The binder, an antibody Fv, covers a mostly helical surface of the phosphocarrier protein HPr from Bacillota. One helical stretch offers hydrophobic isoleucine and methionine side chains, another places small alanines beside a positively charged arginine and lysine, and neighboring loops complete the site.

Target sequence: MTSKKYVIKNTIGLHARPAALFVKKAAEFESKIKVVKDDKEADAKSIISIMALGAVKGAEIVINANGDDSESAVEALVELLDSFAE

Starting design: VH: QVQLVQSGAEVKKPGASVKVSCKASGYTFTDYAIHWVRQAPGQGLEWVGWIDPSKGKTFYAQKFRGRVTMTRDTSISTAYMELSRLRSDDTAVYYCARPPIFDEPFALDYWGRGTLVTVSS VL: QAVLTQPPSVSGAPGQRVTISCTGSSSNNFALYDVHWYQQLPGTAPKLLIYGNNERPSGVPDRFSGSKSGTSASLAITGLQAEDEADYYCQSFDYSTISAVFGGGTQLTVL

Folding the sequences together gives this model.
Amino acid sequence: MTSKKYVIKNTIGLHARPAALFVKKAAEFESKIKVVKDDKEADAKSIISIMALGAVKGAEIVINANGDDSESAVEALVELLDSFAE
Amino acid sequence: QVQLVQSGAEVKKPGASVKVSCKASGYTFTDYAIHWVRQAPGQGLEWVGWIDPSKGKTFYAQKFRGRVTMTRDTSISTAYMELSRLRSDDTAVYYCARPPIFDEPFALDYWGRGTLVTVSS
Amino acid sequence: QAVLTQPPSVSGAPGQRVTISCTGSSSNNFALYDVHWYQQLPGTAPKLLIYGNNERPSGVPDRFSGSKSGTSASLAITGLQAEDEADYYCQSFDYSTISAVFGGGTQLTVL
């Protein structure tokens, strides 16, 4: 199990195209991946769940992955989040 | 070729419910969200909500929360939209639609022909 | 809630160029979200013309083009034809309500 805290840096956050890209990346991994914001939890492989989090710039999220590839999954998702331009 | 085939026109009284179906073909049903959009006579387009068919997860426009339920049956590649406590201003053509590609989740490329729902006393 | 404002109508003669604007309210992040455009012929479902501000789906002629700058997006139609007479809608995403939002529509008349 791998857990990583992340503060959203891009202006629109996990909405629209960034959300779609995040979900697509998460789906490449076998681990079960959850994103937590406040008291809400989202399946990282569900575009609707991710968008419903309302994770905008400055939001603190926690990425939780459980599975054999969990470390690789979290690293890839953080790298993708860092790559989003404003 | 992608097709979305909707159920036929409905006439309802105020206070009733309506359930519209949208049968998908020509693609893997669970790979794309299905959106629902309505258009009252002589009016513009209004987004109602969407469903992820693979997991059944939904999100509804705030205006419709509490009255709309979107479901699907993956065994027959069919999405449904049910609207309850109907009012005369719910009279509209209801469309189902699908994105062109996964990375454009709010663009709507493939549309059903629409289902006219008429609410009158 | 975000509002996308379009002119109610535009007109042009055959062969001319017309543009249709789509302007977001200053209270949203419209400038950050992609804009999509739809054509609706009378009695038919809408048809996607432009997505992602300027991408054409297969089968849409290159005389239709889209652009976006700041809080404003534009659909341009060159070489105007009688068959272009239709209603046109812009659409974007309102993250404050987590919803898709459509403009009010523009009726194009070909004279």

All structures and outcomes here come from prediction, and none has been measured. Binder residues are labeled heavy or light and numbered sequentially along each chain, without an antibody numbering scheme. Each trial edits the baseline, meaning the best design so far.

## Trial 1: heavy Trp50Glu

Heavy Trp50Glu, in CDR-H2, is predicted to bind worse than the starting design. The tryptophan lies against target Ile47, Ile48 and Met51, whereas the variant cannot be placed reliably. A charged carboxylate is probably a poor substitute for a broad ring on this hydrophobic patch.

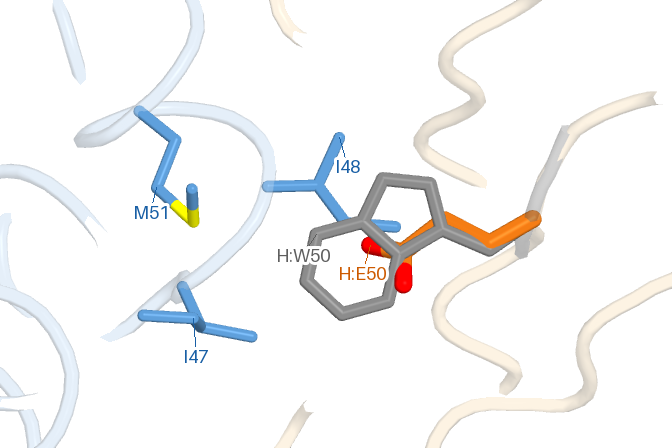
Heavy Trp50Glu is overlaid on the earlier pose, with the old side chain gray, the new one orange and target Ile47, Ile48 and Met51 blue. In every panel, a dashed line is a polar contact in that particular model; the text goes by what most predictions agree on, which may be fewer bonds.

## Trial 2: light Tyr33Met

In CDR-L1, light Tyr33Met is computed to be unfavorable. The tyrosine rests on target Ile12, His15 and Ala16. With methionine the binding geometry is uncertain, but a flexible chain may cover this loop less well than a flat ring.

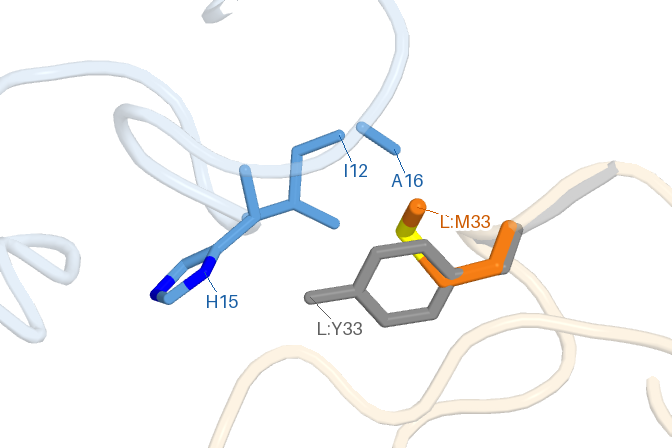
Light Tyr33Met is overlaid on the earlier pose beside target Ile12, His15 and Ala16.

## Trial 3: light Tyr33Leu

Light Tyr33Leu is expected to reduce affinity, and it too yields no dependable pose. Two nonpolar replacements falling short suggests that hydrophobicity alone is insufficient here, and that tyrosine's ring or hydroxyl matters.

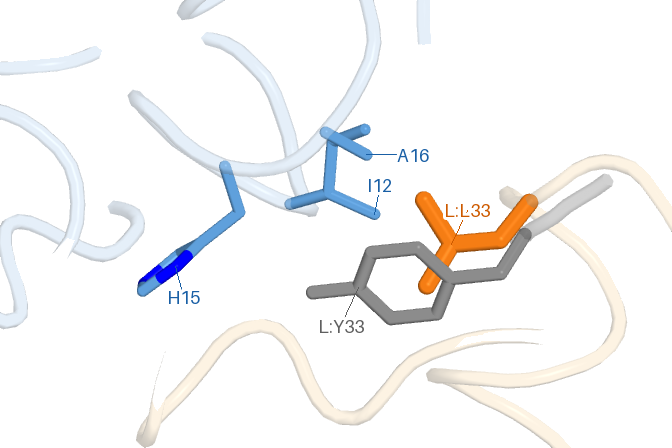
Light Tyr33Leu is superimposed on the earlier pose near target Ile12, His15 and Ala16.

## Trial 4: heavy Asp103Glu

Heavy Asp103Glu, in CDR-H3, is predicted to bind far better and becomes the baseline. Aspartate only grazes target Arg17, Ala20 and Leu21, while glutamate forms a salt bridge with target Lys24. The extra methylene apparently brings the same charge within reach of a partner. Heavy Phe102 also gains contact with target Val23, though light Tyr33 loses target His15.

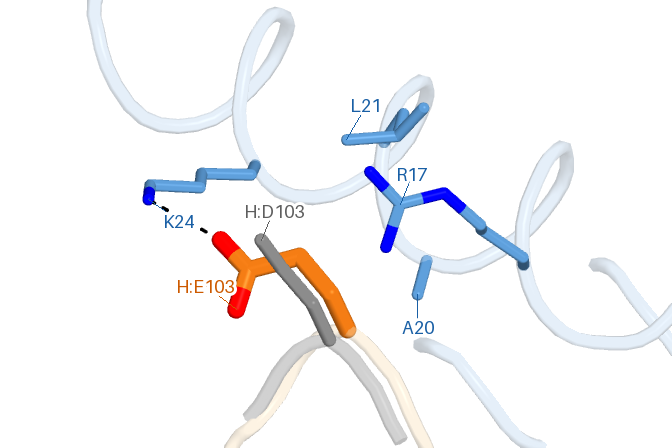
Heavy Asp103Glu is shown with target Arg17, Ala20, Leu21 and Lys24.

## Trial 5: heavy Trp50Glu

Applied to the new baseline, heavy Trp50Glu makes binding less likely, by the model. Glutamate keeps target Ile48 but gives up Ile47 and Met51. The pose shifts, and although some packing forms elsewhere, the salt bridge from heavy Glu104 to target Arg17 breaks. The tryptophan may therefore help position the whole Fv.

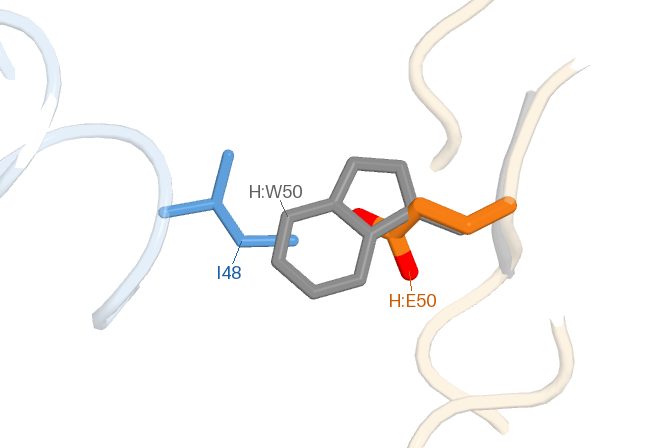
Heavy Trp50Glu appears beside target Ile48, with the old binder overlaid on the new pose.

## Trial 6: heavy Phe102Trp

The CDR-H3 edit heavy Phe102Trp is computed to be unfavorable. The larger ring still meets target Ala20 and Lys24 but trades Val23 for Leu21. Among other changes, heavy Glu103 loses its salt bridge to target Lys24, so the added bulk plausibly disrupts a useful neighboring interaction.

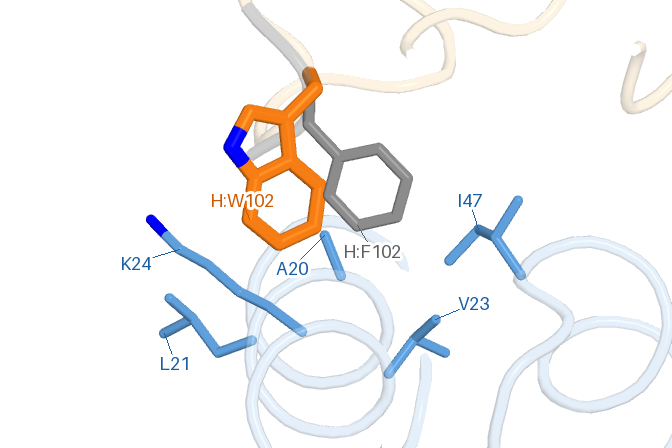
Heavy Phe102Trp is shown among target Ala20, Leu21, Val23, Lys24 and Ile47.

## Trial 7: heavy Pro105Ile

Heavy Pro105Ile is expected to reduce affinity sharply. Proline sits against target Ala16 and Ala20, while isoleucine contacts target Ala16, Ile47 and Met51. That exchange hardly explains so large a penalty. Proline's constrained backbone may hold CDR-H3 in a shape that suits the helix.

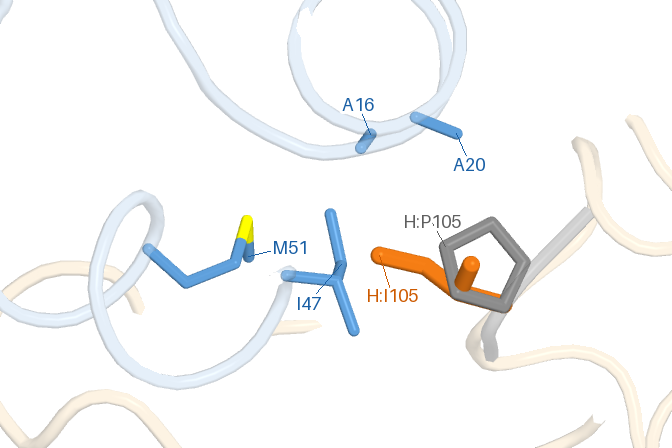
Heavy Pro105Ile is drawn with target Ala16, Ala20, Ile47 and Met51.

## Trial 8: heavy Asp52Trp

With heavy Asp52Trp in CDR-H2, the design is predicted to bind far worse. The small aspartate lies against target Ile48, and the variant has no trustworthy placement. There may simply be too little room for an indole, even beside a hydrophobic partner.

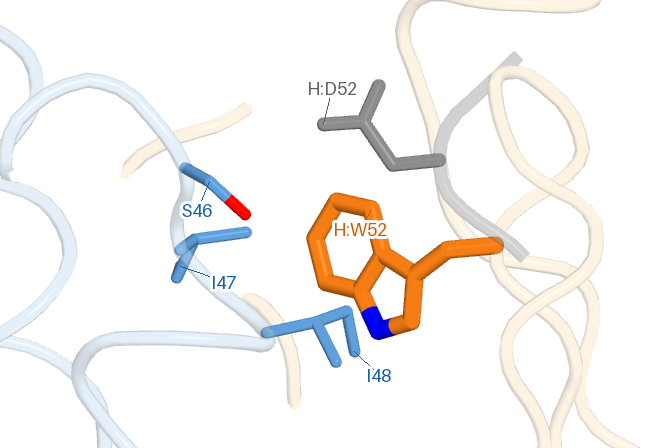
Heavy Asp52Trp appears near target Ser46, Ile47 and Ile48.

## Trial 9: light Tyr95Gly

Light Tyr95Gly, in CDR-L3, is computed to be favorable and is carried forward. Tyrosine contacts target His15 and Val56, whereas glycine only brushes His15. Lost packing does not explain an improvement, although removing the ring might relieve crowding or let the loop relax.

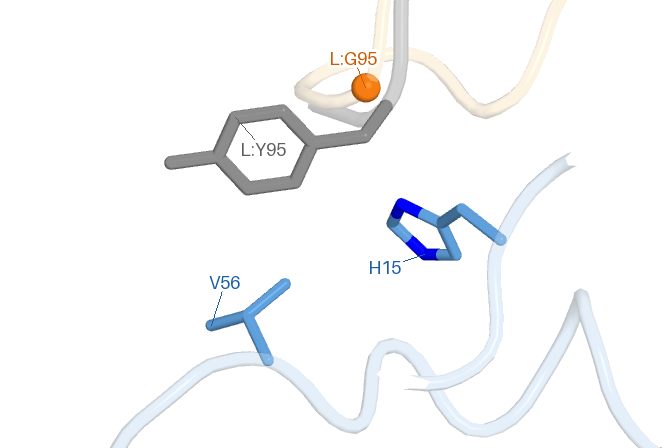
Light Tyr95Gly is shown beside target His15 and Val56.

## Trial 10: heavy Trp50Val

Heavy Trp50Val is less likely to bind than the baseline, by the model. Valine scarcely reaches target Ile48 and misses Ile47 and Met51, while heavy Pro105 comes away from target Ala16 and Ala20. Together with the glutamate trials, this suggests that the position needs a large surface as well as a nonpolar one.

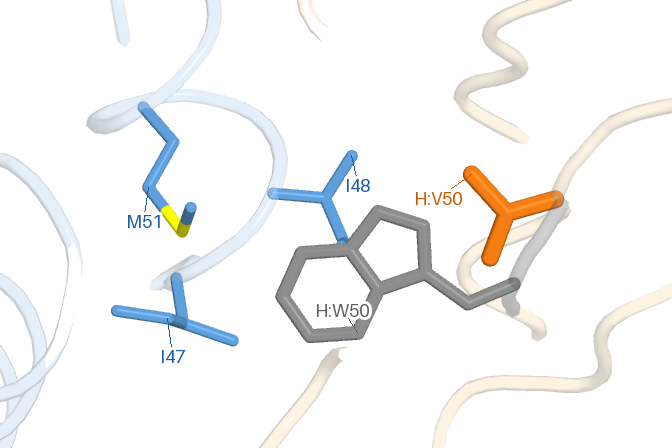
Heavy Trp50Val is drawn with target Ile47, Ile48 and Met51.

## Trial 11: heavy Glu103Tyr

Heavy Glu103Tyr is computed to be strongly unfavorable. The ring lies along target Ala20, Leu21 and Lys24, but the salt bridge is gone. Since aspartate also ranks far below glutamate, the position seems to need both negative charge and reach.

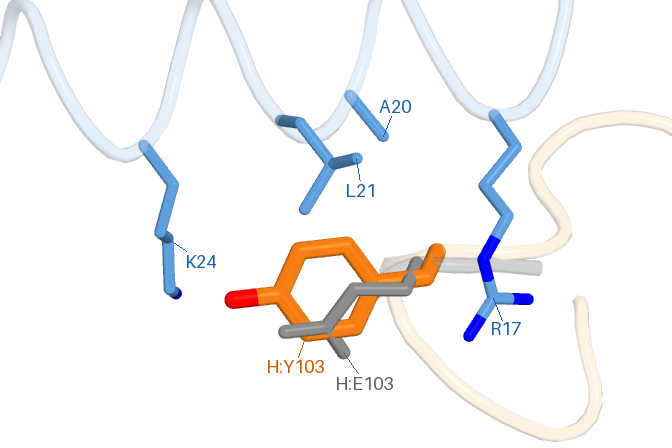
Heavy Glu103Tyr appears with target Arg17, Ala20, Leu21 and Lys24.

## Trial 12: heavy Phe59His

In CDR-H2, heavy Phe59His is expected to reduce affinity. Phenylalanine covers target Ala52, but histidine finds no consistent partner. The binder shifts, and heavy Trp50 loses target Ile47 and Met51. The smaller, more polar ring probably supports this hydrophobic cluster less well.

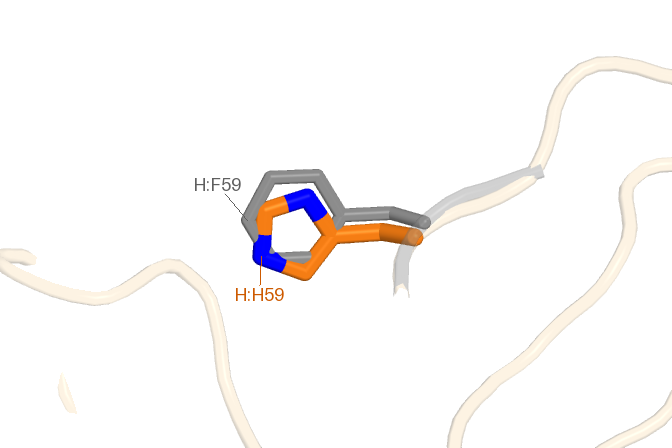
Heavy Phe59His is shown with the old binder overlaid on the new pose and no target residue close enough to draw.

## Trial 13: light Leu32His

Light Leu32His, in CDR-L1, is predicted to bind better and joins the baseline. Leucine touches target Thr11 and Ile12, while histidine keeps only Thr11. The contacts leave the gain unexplained, though a polar side chain may be more comfortable at this loop.

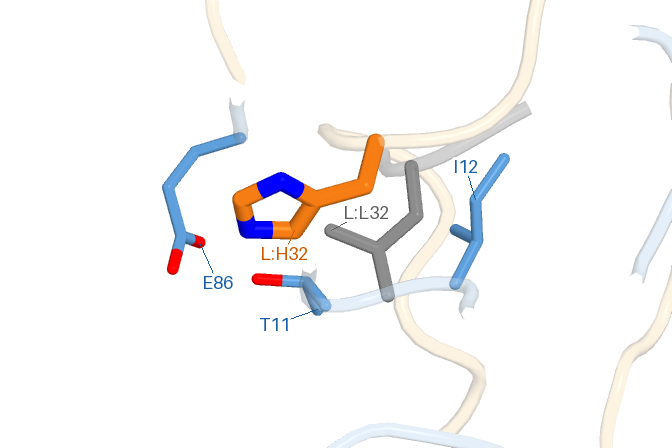
Light Leu32His is drawn near target Thr11, Ile12 and Glu86.

## Trial 14: heavy Lys55Asp

Heavy Lys55Asp, a charge reversal in CDR-H2, is expected to enhance affinity and is kept. A salt bridge with target Asp43 gives way to a hydrogen bond with target Ser46, and heavy Phe102 and Pro105 lose contact with target Ile47. Fixing a short aspartate in place may cost less than ordering a long, flexible lysine.

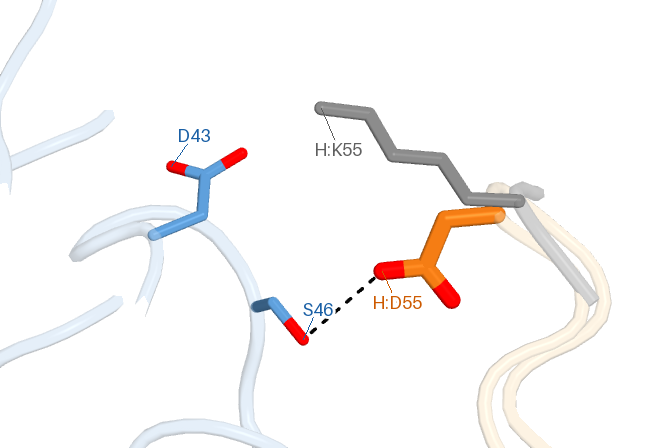
Heavy Lys55Asp is shown with target Asp43 and Ser46.

## Trial 15: heavy Phe102Tyr

Heavy Phe102Tyr is computed to be roughly neutral, so the baseline retains phenylalanine. Tyrosine keeps target Ala20 and Lys24 but loses Val23, while heavy Pro105 regains target Ile47. An added hydroxyl seems easier to accommodate than tryptophan's second ring.

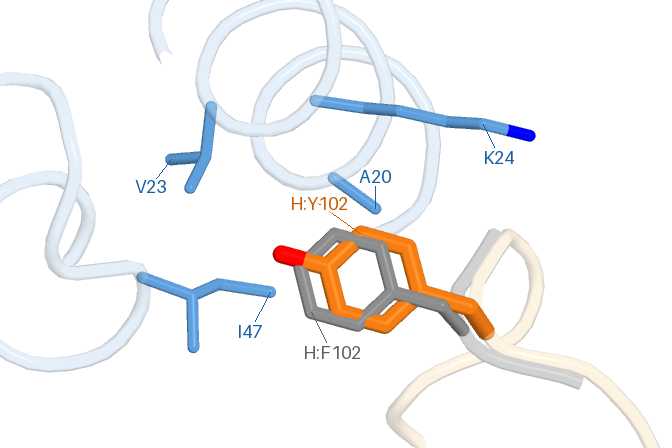
Heavy Phe102Tyr appears among target Ala20, Val23, Lys24 and Ile47.

## Trial 16: heavy Lys57Tyr

Heavy Lys57Tyr, in CDR-H2, is predicted to bind worse. Lysine lies against target Ile48 and hydrogen bonds to target Ser49. Tyrosine touches both without making that bond, a loss that may account for the outcome.

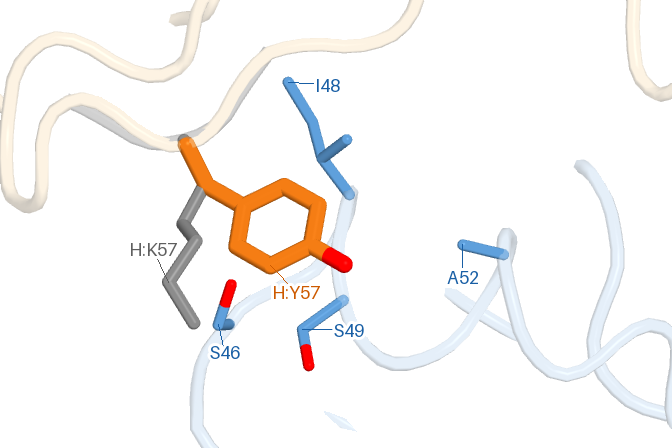
Heavy Lys57Tyr is drawn with target Ser46, Ile48, Ser49 and Ala52.

## The final design

The best design carries heavy Asp103Glu, heavy Lys55Asp, light Tyr95Gly and light Leu32His. It is predicted to bind far better than the start, and its interface is modelled with confidence.

Final design: VH: QVQLVQSGAEVKKPGASVKVSCKASGYTFTDYAIHWVRQAPGQGLEWVGWIDPSDGKTFYAQKFRGRVTMTRDTSISTAYMELSRLRSDDTAVYYCARPPIFEEPFALDYWGRGTLVTVSS VL: QAVLTQPPSVSGAPGQRVTISCTGSSSNNFAHYDVHWYQQLPGTAPKLLIYGNNERPSGVPDRFSGSKSGTSASLAITGLQAEDEADYYCQSFDGSTISAVFGGGTQLTVL

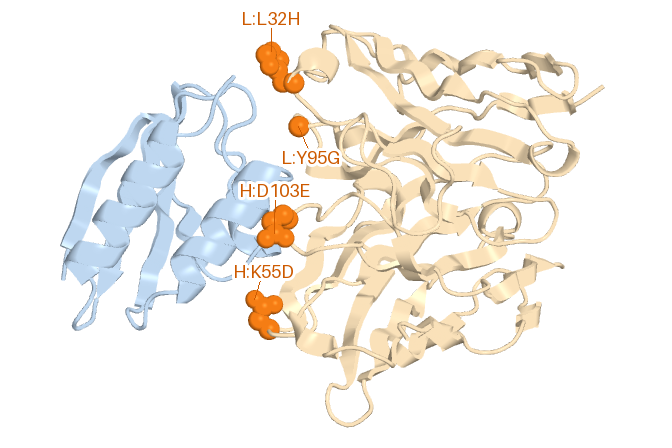
The whole final complex shows the target in pale blue and the binder in pale orange, with side chains that differ from the start as orange spheres.

## What this target wants

Over target Ile47, Ile48, Met51 and Ala52, the predictions favor broad hydrophobic rings, specifically heavy Trp50 and Phe59. Heavy Phe106, light Phe93 and light Ile98 also cover this patch, although no trial tests them. Beside it, the preferred residues are hydrogen-bond partners: heavy Asp55 for target Ser46 and heavy Lys57 for target Ser49.

Along the positively charged helix, the model favors an acid long enough to reach target Lys24, supplied by heavy Glu103, while the untested heavy Glu104 pairs with target Arg17. Phenylalanine or tyrosine suits heavy position 102, and proline suits heavy position 105. Near the target loop containing Thr11 and His15, the preferred combination is light Tyr33, His32 and Gly95.

The predictions argue against shrinking or charging heavy Trp50, making heavy Phe59 more polar, or replacing light Tyr33 with an aliphatic side chain. They also disfavor tryptophan at heavy positions 52 and 102, isoleucine at heavy position 105, and trading the polar bonds of heavy Lys57 or Glu103 for aromatic packing.